The target is a PsbP C-terminal domain-containing protein from Planctomycetaceae.

Target sequence: MSSRIWLLLITLVVATGCESRPSAPVLSDAPVYQNDQAGFRFRVPDGWLQTASTYLPPGELESERFVVRYQMRSPEQGANLQVLAVNDAPGLDLAEHHAGPSFRVDRWKPQAEPEALEIGGADGVRLVYSGRIGKREMTKEIVAFRRDDGRVYSFVGLFWSTDEKARQQIRRAVESIVWRG

Starting minibinder sequence: QDPDAIREVLVRLPPGDEPAVLRVILRRRATGREITFHVRLAPSVRELTIEAPADIVVRVEPVASLPW

Predicted complex (target, then binder):
């Protein structure tokens, strides 16, 4: 005659049940760029590729310096996000500075008044421009932060003006910025 | 060659299905000064590109987590 010890084991397992606790959201495995010297990090748009990053020297910069570049992997859509650093100065007009030559456009046309905002513990300004690269109408959307290290860090998004997906990916990345301090 | 010439350093990881956190250390040979950045790569992304003057030495180290 066979004994049914296994039924008792099933009952014990069921009776121990799980206590479900709300936990803080587990930190995502989402891609991140973190600059230890500048004291910021942000979530990289999913599927985007770092196409370059560079030495950001300690101390005062001689000129505007490129920090990191990300580009959408898809060859059908030319979107990118880059971070620039420049020395701050009392006479630095960020709206005029960013209207100047970049991405083979000699002059970017402002599309809105500068908008003050706060992201990740820092005050910034949003600047929005349009320009033409080849046959495409492009948007350049920038959030710039004047930091206490004497630099301005500009998060420069560039995308086709009709590419709402790239626009939202860039906005989410910029909104994810956290400043140390 | 020109010590200010820009060179490209491509960093590739072995294939894997887990995130990788990399510490990237850029040292200027002439002064010995270093700067550091970290990246966390998605499992599907196994590469990054670094542009640096020829006078910059690039070092890449896997680490367990972002420093903060």

Every structure and every effect on binding described here is computed rather than measured.

## Variant 1: positions 33, 39 and 50

Q: In the starting binder, our first parent sequence, Arg33 grazes target Pro58, Val39 lightly touches target Val32, Tyr33, Gln50 and Tyr70, and Ile50 brushes target Ser53. What would you anticipate from changing Arg33 to Lys, Val39 to Asn and Ile50 to Ala?

A: A large predicted decline. The binder shifts, and Lys33 forms a salt bridge with target Glu62. Losing hydrophobic bulk at 39 and 50 may undermine the binder's strands, though the substitutions cannot be judged separately.

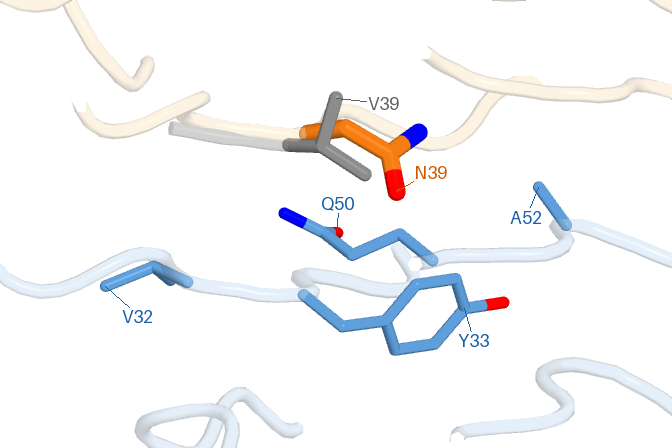
Val39 to Asn is overlaid near target Val32, Tyr33, Gln50 and Ala52, with the old side chain gray, the new one orange and target residues blue. In every panel, a dashed line is a polar contact in that particular model; the text goes by what most predictions agree on, which may be fewer bonds.

## Variant 2: positions 40 and 66

Q: Binder Arg40 hydrogen-bonds to the target backbone at Ser28 and Ala30 and, like binder Leu66, rests against target Val32. With Arg40 to Gln and Leu66 to Arg, does the variant retain less affinity than the parent sequence?

A: Yes, it is predicted to retain far less. In a shifted pose, Gln40 still bonds to the target backbone, while Arg66 bonds to target Gln34 but sits near target Arg41. Repulsion between these positive charges may contribute, as may lost packing by binder Leu26 and Pro67.

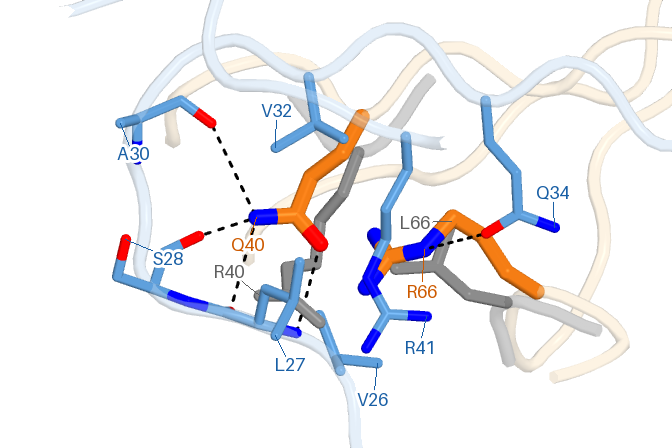
Arg40 to Gln and Leu66 to Arg are overlaid near target Leu27, Ala30, Val32, Gln34 and Arg41.

## Variant 3: positions 40 and 48

Q: Binder Arg40 reaches the target backbone, and binder Leu48 lies against target Gln50. Following Arg40 to Leu and Leu48 to Thr, how does binding compare with the parent sequence?

A: It is predicted to be far worse, and no reliable bound structure emerges. Leucine cannot make arginine's side-chain hydrogen bonds, and threonine offers less hydrophobic surface than leucine, so either substitution could matter.

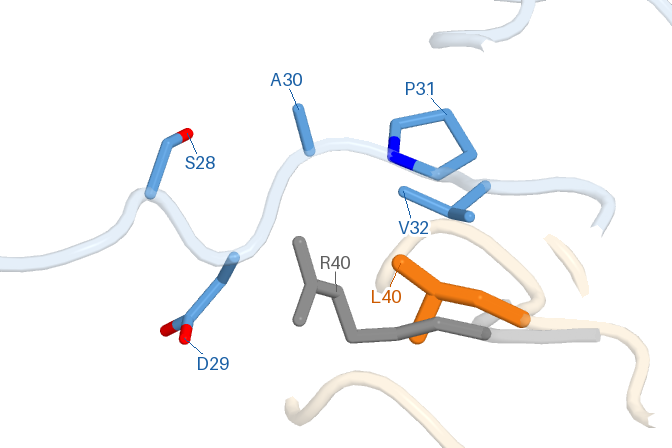
Arg40 to Leu is laid onto the parent's pose beside target Ser28 through Val32.

## Variant 4: positions 26, 44 and 68

Q: Binder Leu26 contacts target Tyr55, Ser44 grazes target Arg73, and Trp68 nestles among target Gln34, Gly39, Phe40, Arg41 and Arg180. Do Leu26 to Tyr, Ser44 to Phe and Trp68 to Tyr make a better binder?

A: No, the prediction is a much poorer one. It cannot be placed on the target with confidence, so there are no contacts to explain why. Losing tryptophan's broad ring is one possibility.

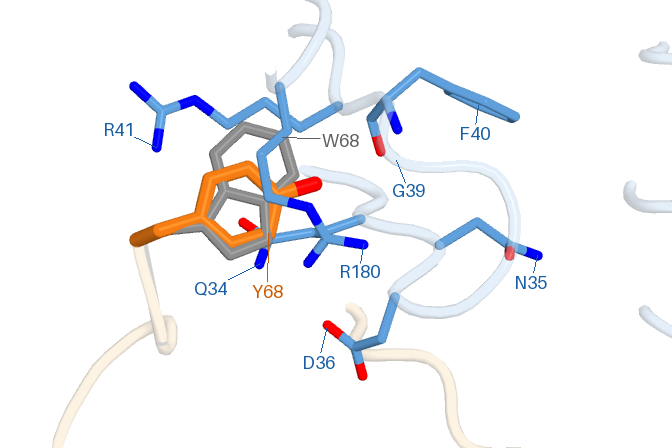
Trp68 to Tyr is laid onto the parent's pose near target Gln34, Phe40, Arg41 and Arg180.

## Variant 5: positions 14 and 33

Q: Binder Pro14 has no lasting contact with the target, and Arg33 only skims target Pro58. If you tried Pro14 to Glu and Arg33 to Glu, what would you expect?

A: A predicted improvement. Glu14 stays off the interface, while Glu33 settles against target Phe66. The binder shifts: its Leu26 and Ile35 leave target Tyr55, and its Ile6, Ile35 and Val39 meet target Tyr55, Val68 and Tyr70, respectively. This repacking may explain the gain, though neither substitution can be credited alone. Both enter the parent sequence.

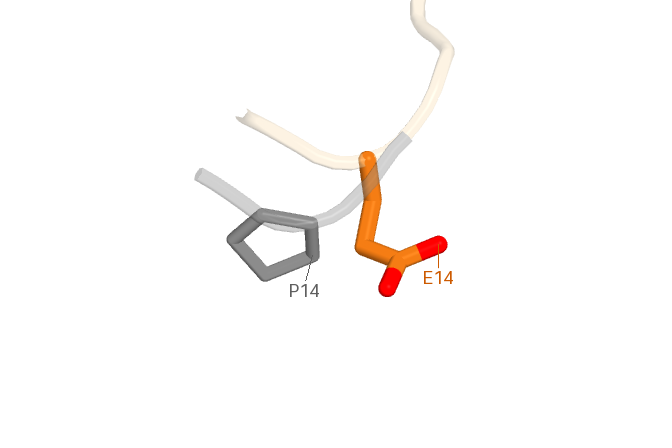
Pro14 to Glu is shown with no target residue near enough to draw.

## Variant 6: positions 36 and 67

Q: Binder Thr36 pairs backbone to backbone with target Asp36, and Pro67 leans on target Gln34. Does a variant with Thr36 to Glu and Pro67 to Glu retain less affinity?

A: Yes, its predicted affinity is lower. Glu36 keeps the backbone bond but brings a negative charge beside target Asp36, and Glu67 finds no steady partner. Repulsion and lost proline packing are both plausible costs.

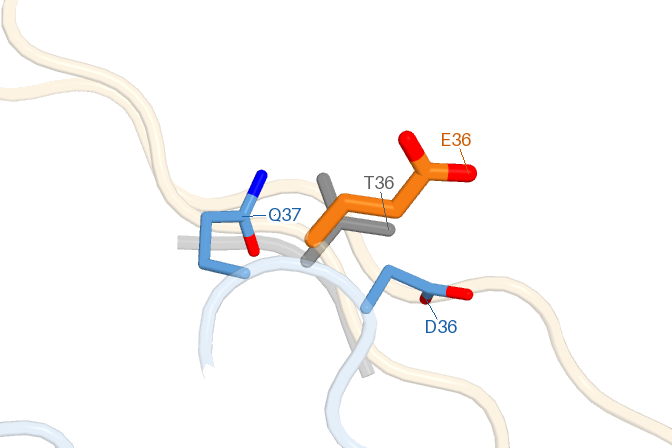
Thr36 to Glu is shown beside target Asp36 and Gln37.

## Variant 7: positions 42 and 48

Q: Binder Ala42 sits against target Pro31, and Leu48 against target Gln50 and Tyr70. After Ala42 to Ile and Leu48 to Lys, how does the binder compare with the parent sequence?

A: Modelled binding is much worse. Ile42 adds contact with target Ala30, and Lys48 bonds to the backbone of target Trp48. However, the binder moves, and both Lys48 and Val39 lack packing against target Tyr70. That aromatic ring may prefer a hydrophobic neighbor to a charged one.

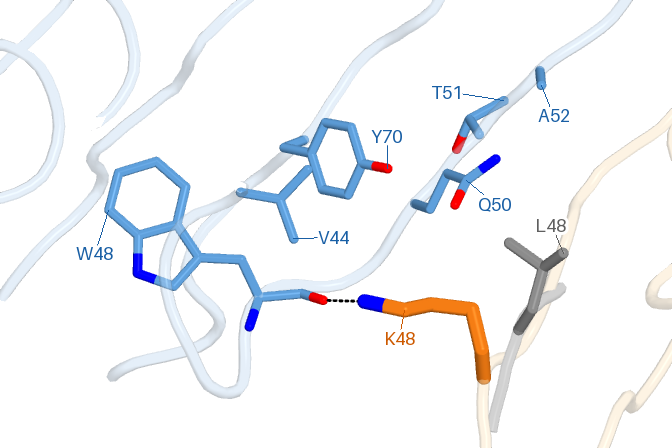
Leu48 to Lys is shown with target Trp48, Gln50 and Tyr70.

## Variant 8: positions 26, 27 and 28

Q: Binder Leu26, Arg27 and Arg28 all brush target Phe66, and Leu26 also grazes target Thr54 and Val68. Is the version with Leu26 to Arg, Arg27 to Phe and Arg28 to Gln a better binder?

A: No, it is predicted to be far poorer, with no dependable pose. The light original contacts hardly explain this. Perhaps rearranging the strand's polar and hydrophobic side chains disturbs the fold.

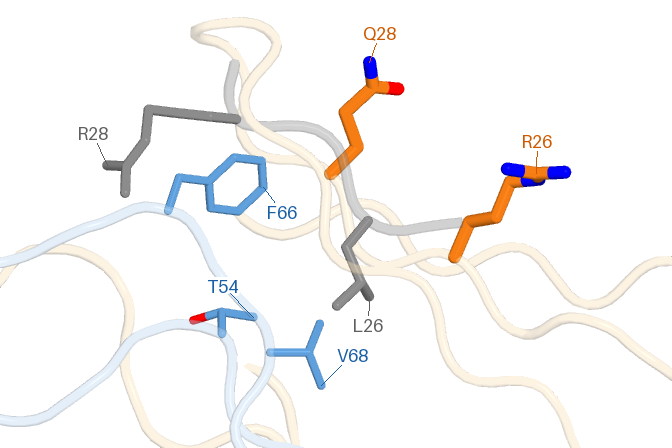
Leu26 to Arg and Arg28 to Gln are laid onto the parent's pose near target Thr54, Phe66 and Val68.

## Variant 9: positions 37 and 40

Q: Binder Phe37 presses against target Tyr33 and Ala52, while Arg40 now bonds to the target backbone at Leu27 and Ala30. What would you anticipate from Phe37 to Ser and Arg40 to Val?

A: A steep decline in computed binding. Ser37 still touches target Tyr33 but loses target Ala52. Val40 keeps its backbone pairing and packing with target Val32, but the side-chain hydrogen bonds vanish. Backbone pairing apparently cannot make up for the missing side chains.

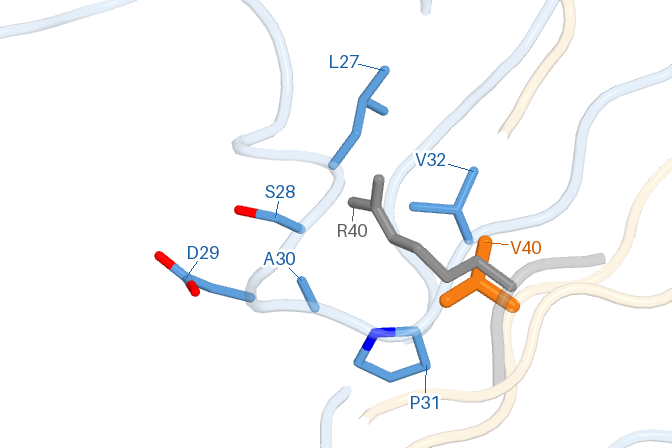
Arg40 to Val is shown beside target Leu27 through Val32.

## Variant 10: positions 51 and 68

Q: Binder Glu51 runs along target Thr51 through Thr54 and hydrogen-bonds to target Ser53. Binder Trp68 contacts target Gln34, Gly39, Phe40, Arg41, Val178 and Arg180. Do Glu51 to Leu and Trp68 to Tyr leave less affinity?

A: Yes, far less is predicted. Leu51 keeps the backbone pairing and reaches target Tyr55, but drops the serine bond. Tyr68 gains a hydrogen bond to target Arg180 yet stops packing against target Gly39, Phe40, Arg41 and Val178. Both variants containing Tyr68 fare badly, suggesting that this site favors the larger ring, although neither isolates it.

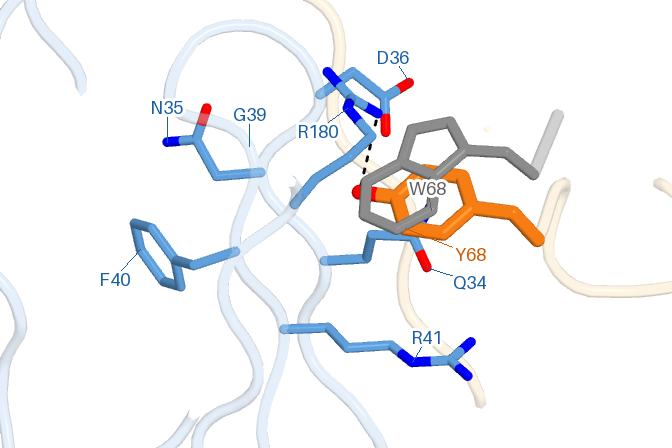
Trp68 to Tyr is shown among target Gln34, Gly39, Phe40, Arg41 and Arg180.

## Variant 11: positions 34, 37 and 56

Q: Binder Glu34 grazes target Gln37, Phe37 contacts target Tyr33 and Ala52, and Ile56 meets target Thr54 and Phe66. Following Glu34 to Lys, Phe37 to His and Ile56 to Gln, how does binding compare?

A: It is predicted to be far weaker than the parent's. Lys34 remains peripheral, His37 trades target Ala52 for a hydrogen bond to target Thr54, and Gln56 loses target Phe66. Polar side chains probably suit this largely hydrophobic patch poorly.

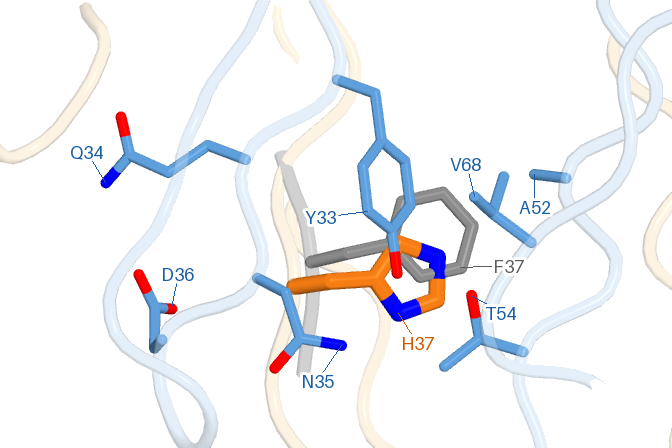
Phe37 to His is shown with target Tyr33, Ala52, Thr54 and Val68.

## Variant 12: positions 19 and 53

Q: Binder Pro19 rests on target Asp29, and Pro53 just reaches target Thr54. Do Pro19 to Ala and Pro53 to Ala give a better binder?

A: No, a much poorer one is predicted. Neither alanine holds a contact, the pose shifts, and packing against target Gly47 and Val68 is lost, as is binder Leu48's contact with target Tyr70. The rigid prolines may help position other parts of the binder.

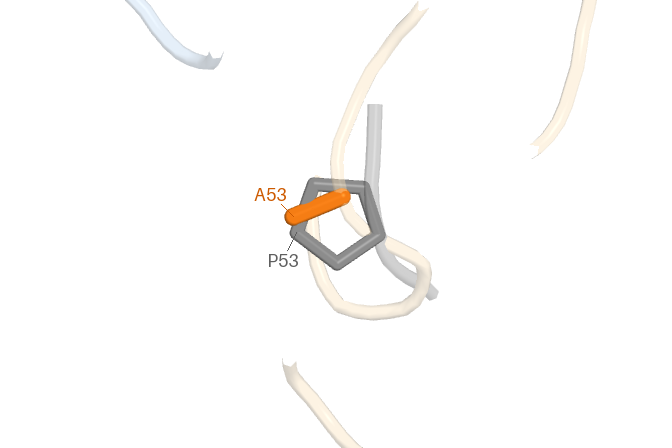
Pro53 to Ala is overlaid on the new pose, with no target residue close enough to draw.

## Variant 13: positions 9, 45 and 47

Q: Binder Val9 makes no steady target contact, Val45 touches target Gly47, and Glu47 skims target Leu49 and Gln50. What would you expect from Val9 to Ile, Val45 to Asn and Glu47 to Asp?

A: An improvement in predicted binding. Ile9 stays off the interface. Asn45 fits against target Pro31 and Asp46 and hydrogen-bonds to the target backbone at Pro45, Gly47 and Trp48. The backbones of binder Asp47 and Ser44 bond to target Gln50 and Gly47, respectively. Asparagine's amide both donates and accepts hydrogen bonds, which probably suits this target loop, though its contribution is not isolated. All three substitutions join the parent sequence.

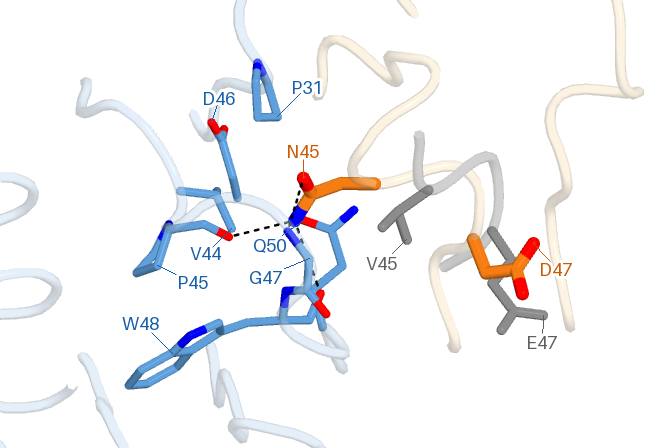
Val45 to Asn and Glu47 to Asp are shown with target Pro31, Pro45 through Trp48, and Gln50.

## Variant 14: positions 19 and 51

Q: Binder Pro19 contacts target Asp29. Binder Glu51 lies against target Thr51 and Ser53 and pairs with the target backbone at Ala52 and Thr54. With Pro19 to Leu and Glu51 to Arg, is less affinity retained?

A: No, predicted affinity is about the same. Both new residues keep those contacts. Position 51 likely tolerates charge reversal because its hydrogen bonds here come from the backbone, and proline appears dispensable at 19. The parent sequence stays unchanged.

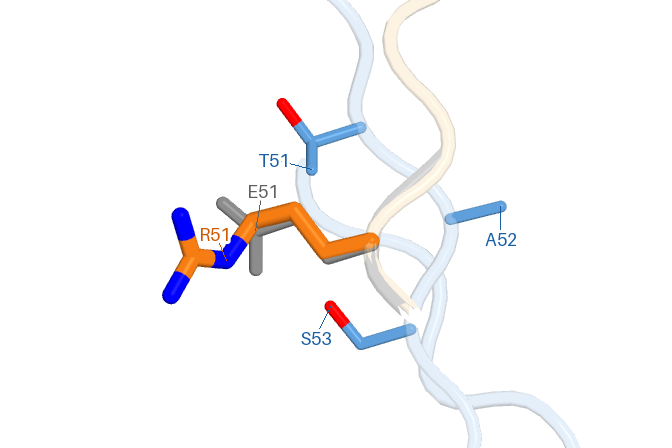
Glu51 to Arg is overlaid beside target Thr51, Ala52 and Ser53.

## Variant 15: positions 33 and 66

Q: Binder Glu33 now forms a salt bridge with target Arg65, and Leu66 covers target Val32 and Gln34. After Glu33 to Lys and Leu66 to Ala, how does the variant compare?

A: It binds far worse in the prediction. Lys33 loses the bridge, Ala66 only grazes target Gln34, and binder Val39 and Leu48 disengage from target Tyr70. Both the reversed charge and the shortened side chain could be responsible.

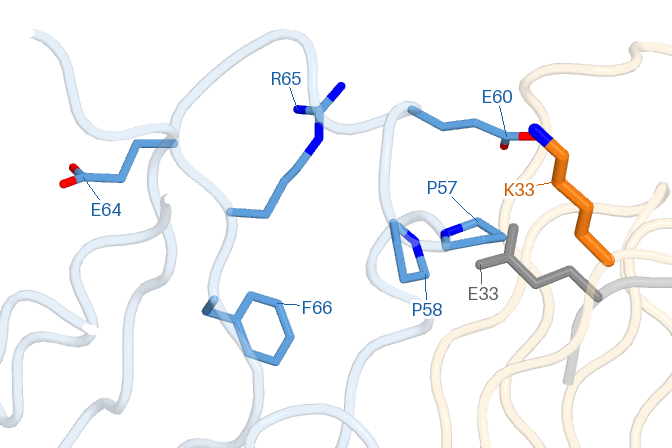
Glu33 to Lys is shown near target Glu64, Arg65 and Phe66.

## Variant 16: positions 26, 28 and 37

Q: Binder Leu26 and Arg28 now lie against target Phe66, and Phe37 against target Tyr33, Ala52 and Val68. Is the version with Leu26 to Tyr, Arg28 to Met and Phe37 to Trp better?

A: No, it is predicted to bind much more poorly. Tyr26 moves to target Thr54, Met28 holds no contact, and Trp37 loses target Val68. The larger rings may fit this patch less well.

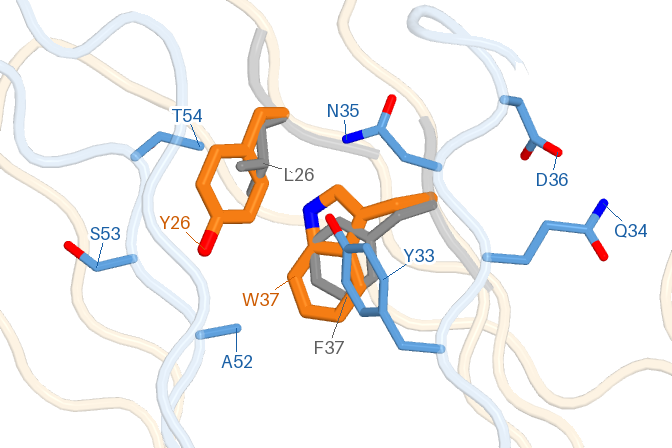
Phe37 to Trp and Leu26 to Tyr are overlaid near target Tyr33, Ala52 and Thr54.

## What the predictions favor

The best design is variant 13, predicted to bind far better than the start. It carries Val9 to Ile, Pro14 to Glu, Arg33 to Glu, Val45 to Asn and Glu47 to Asp.

Final sequence: QDPDAIREILVRLEPGDEPAVLRVILRRRATGEEITFHVRLAPSNRDLTIEAPADIVVRVEPVASLPW

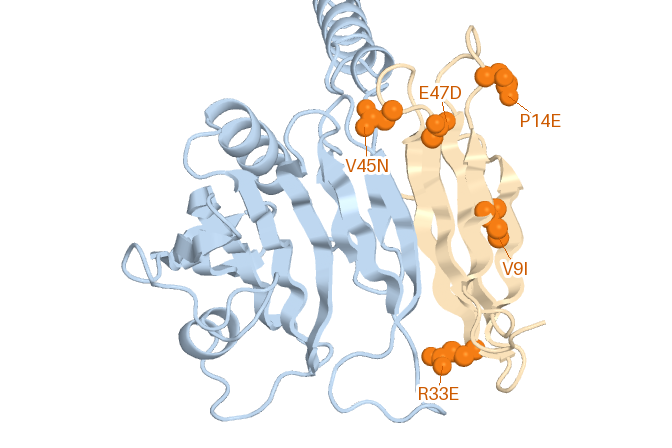
The final complex is shown with the target pale blue, the binder pale orange and side chains that differ from the start as orange spheres.

Because substitutions always come in groups, preferences at single positions are inferences. The predictions favor backbone pairing along two stretches: binder residues 36, 38 and 40 with target Asp36, Gln34 and Val32, and binder residues 49 and 51 with target Gln50, Ala52 and Thr54.

Around this framework, they favor hydrophobic binder side chains such as Leu26, Ile35, Phe37, Val39, Leu48 and Ile56 over target Tyr33, Phe66, Val68 and Tyr70. In the binder's tail, they favor Leu66 against target Val32 and the broad ring of Trp68 beside target Phe40 and Arg41. Polar binder residues do best with specific partners: Arg40 and Asn45 with the target backbone, and Glu33 with target Arg65.

Binder positions 19 and 51 allow some variation. The predictions argue against placing like charges beside target Asp36 or Arg41, making the hydrophobic positions polar, resizing binder Phe37 or Trp68, and giving up binder Arg40.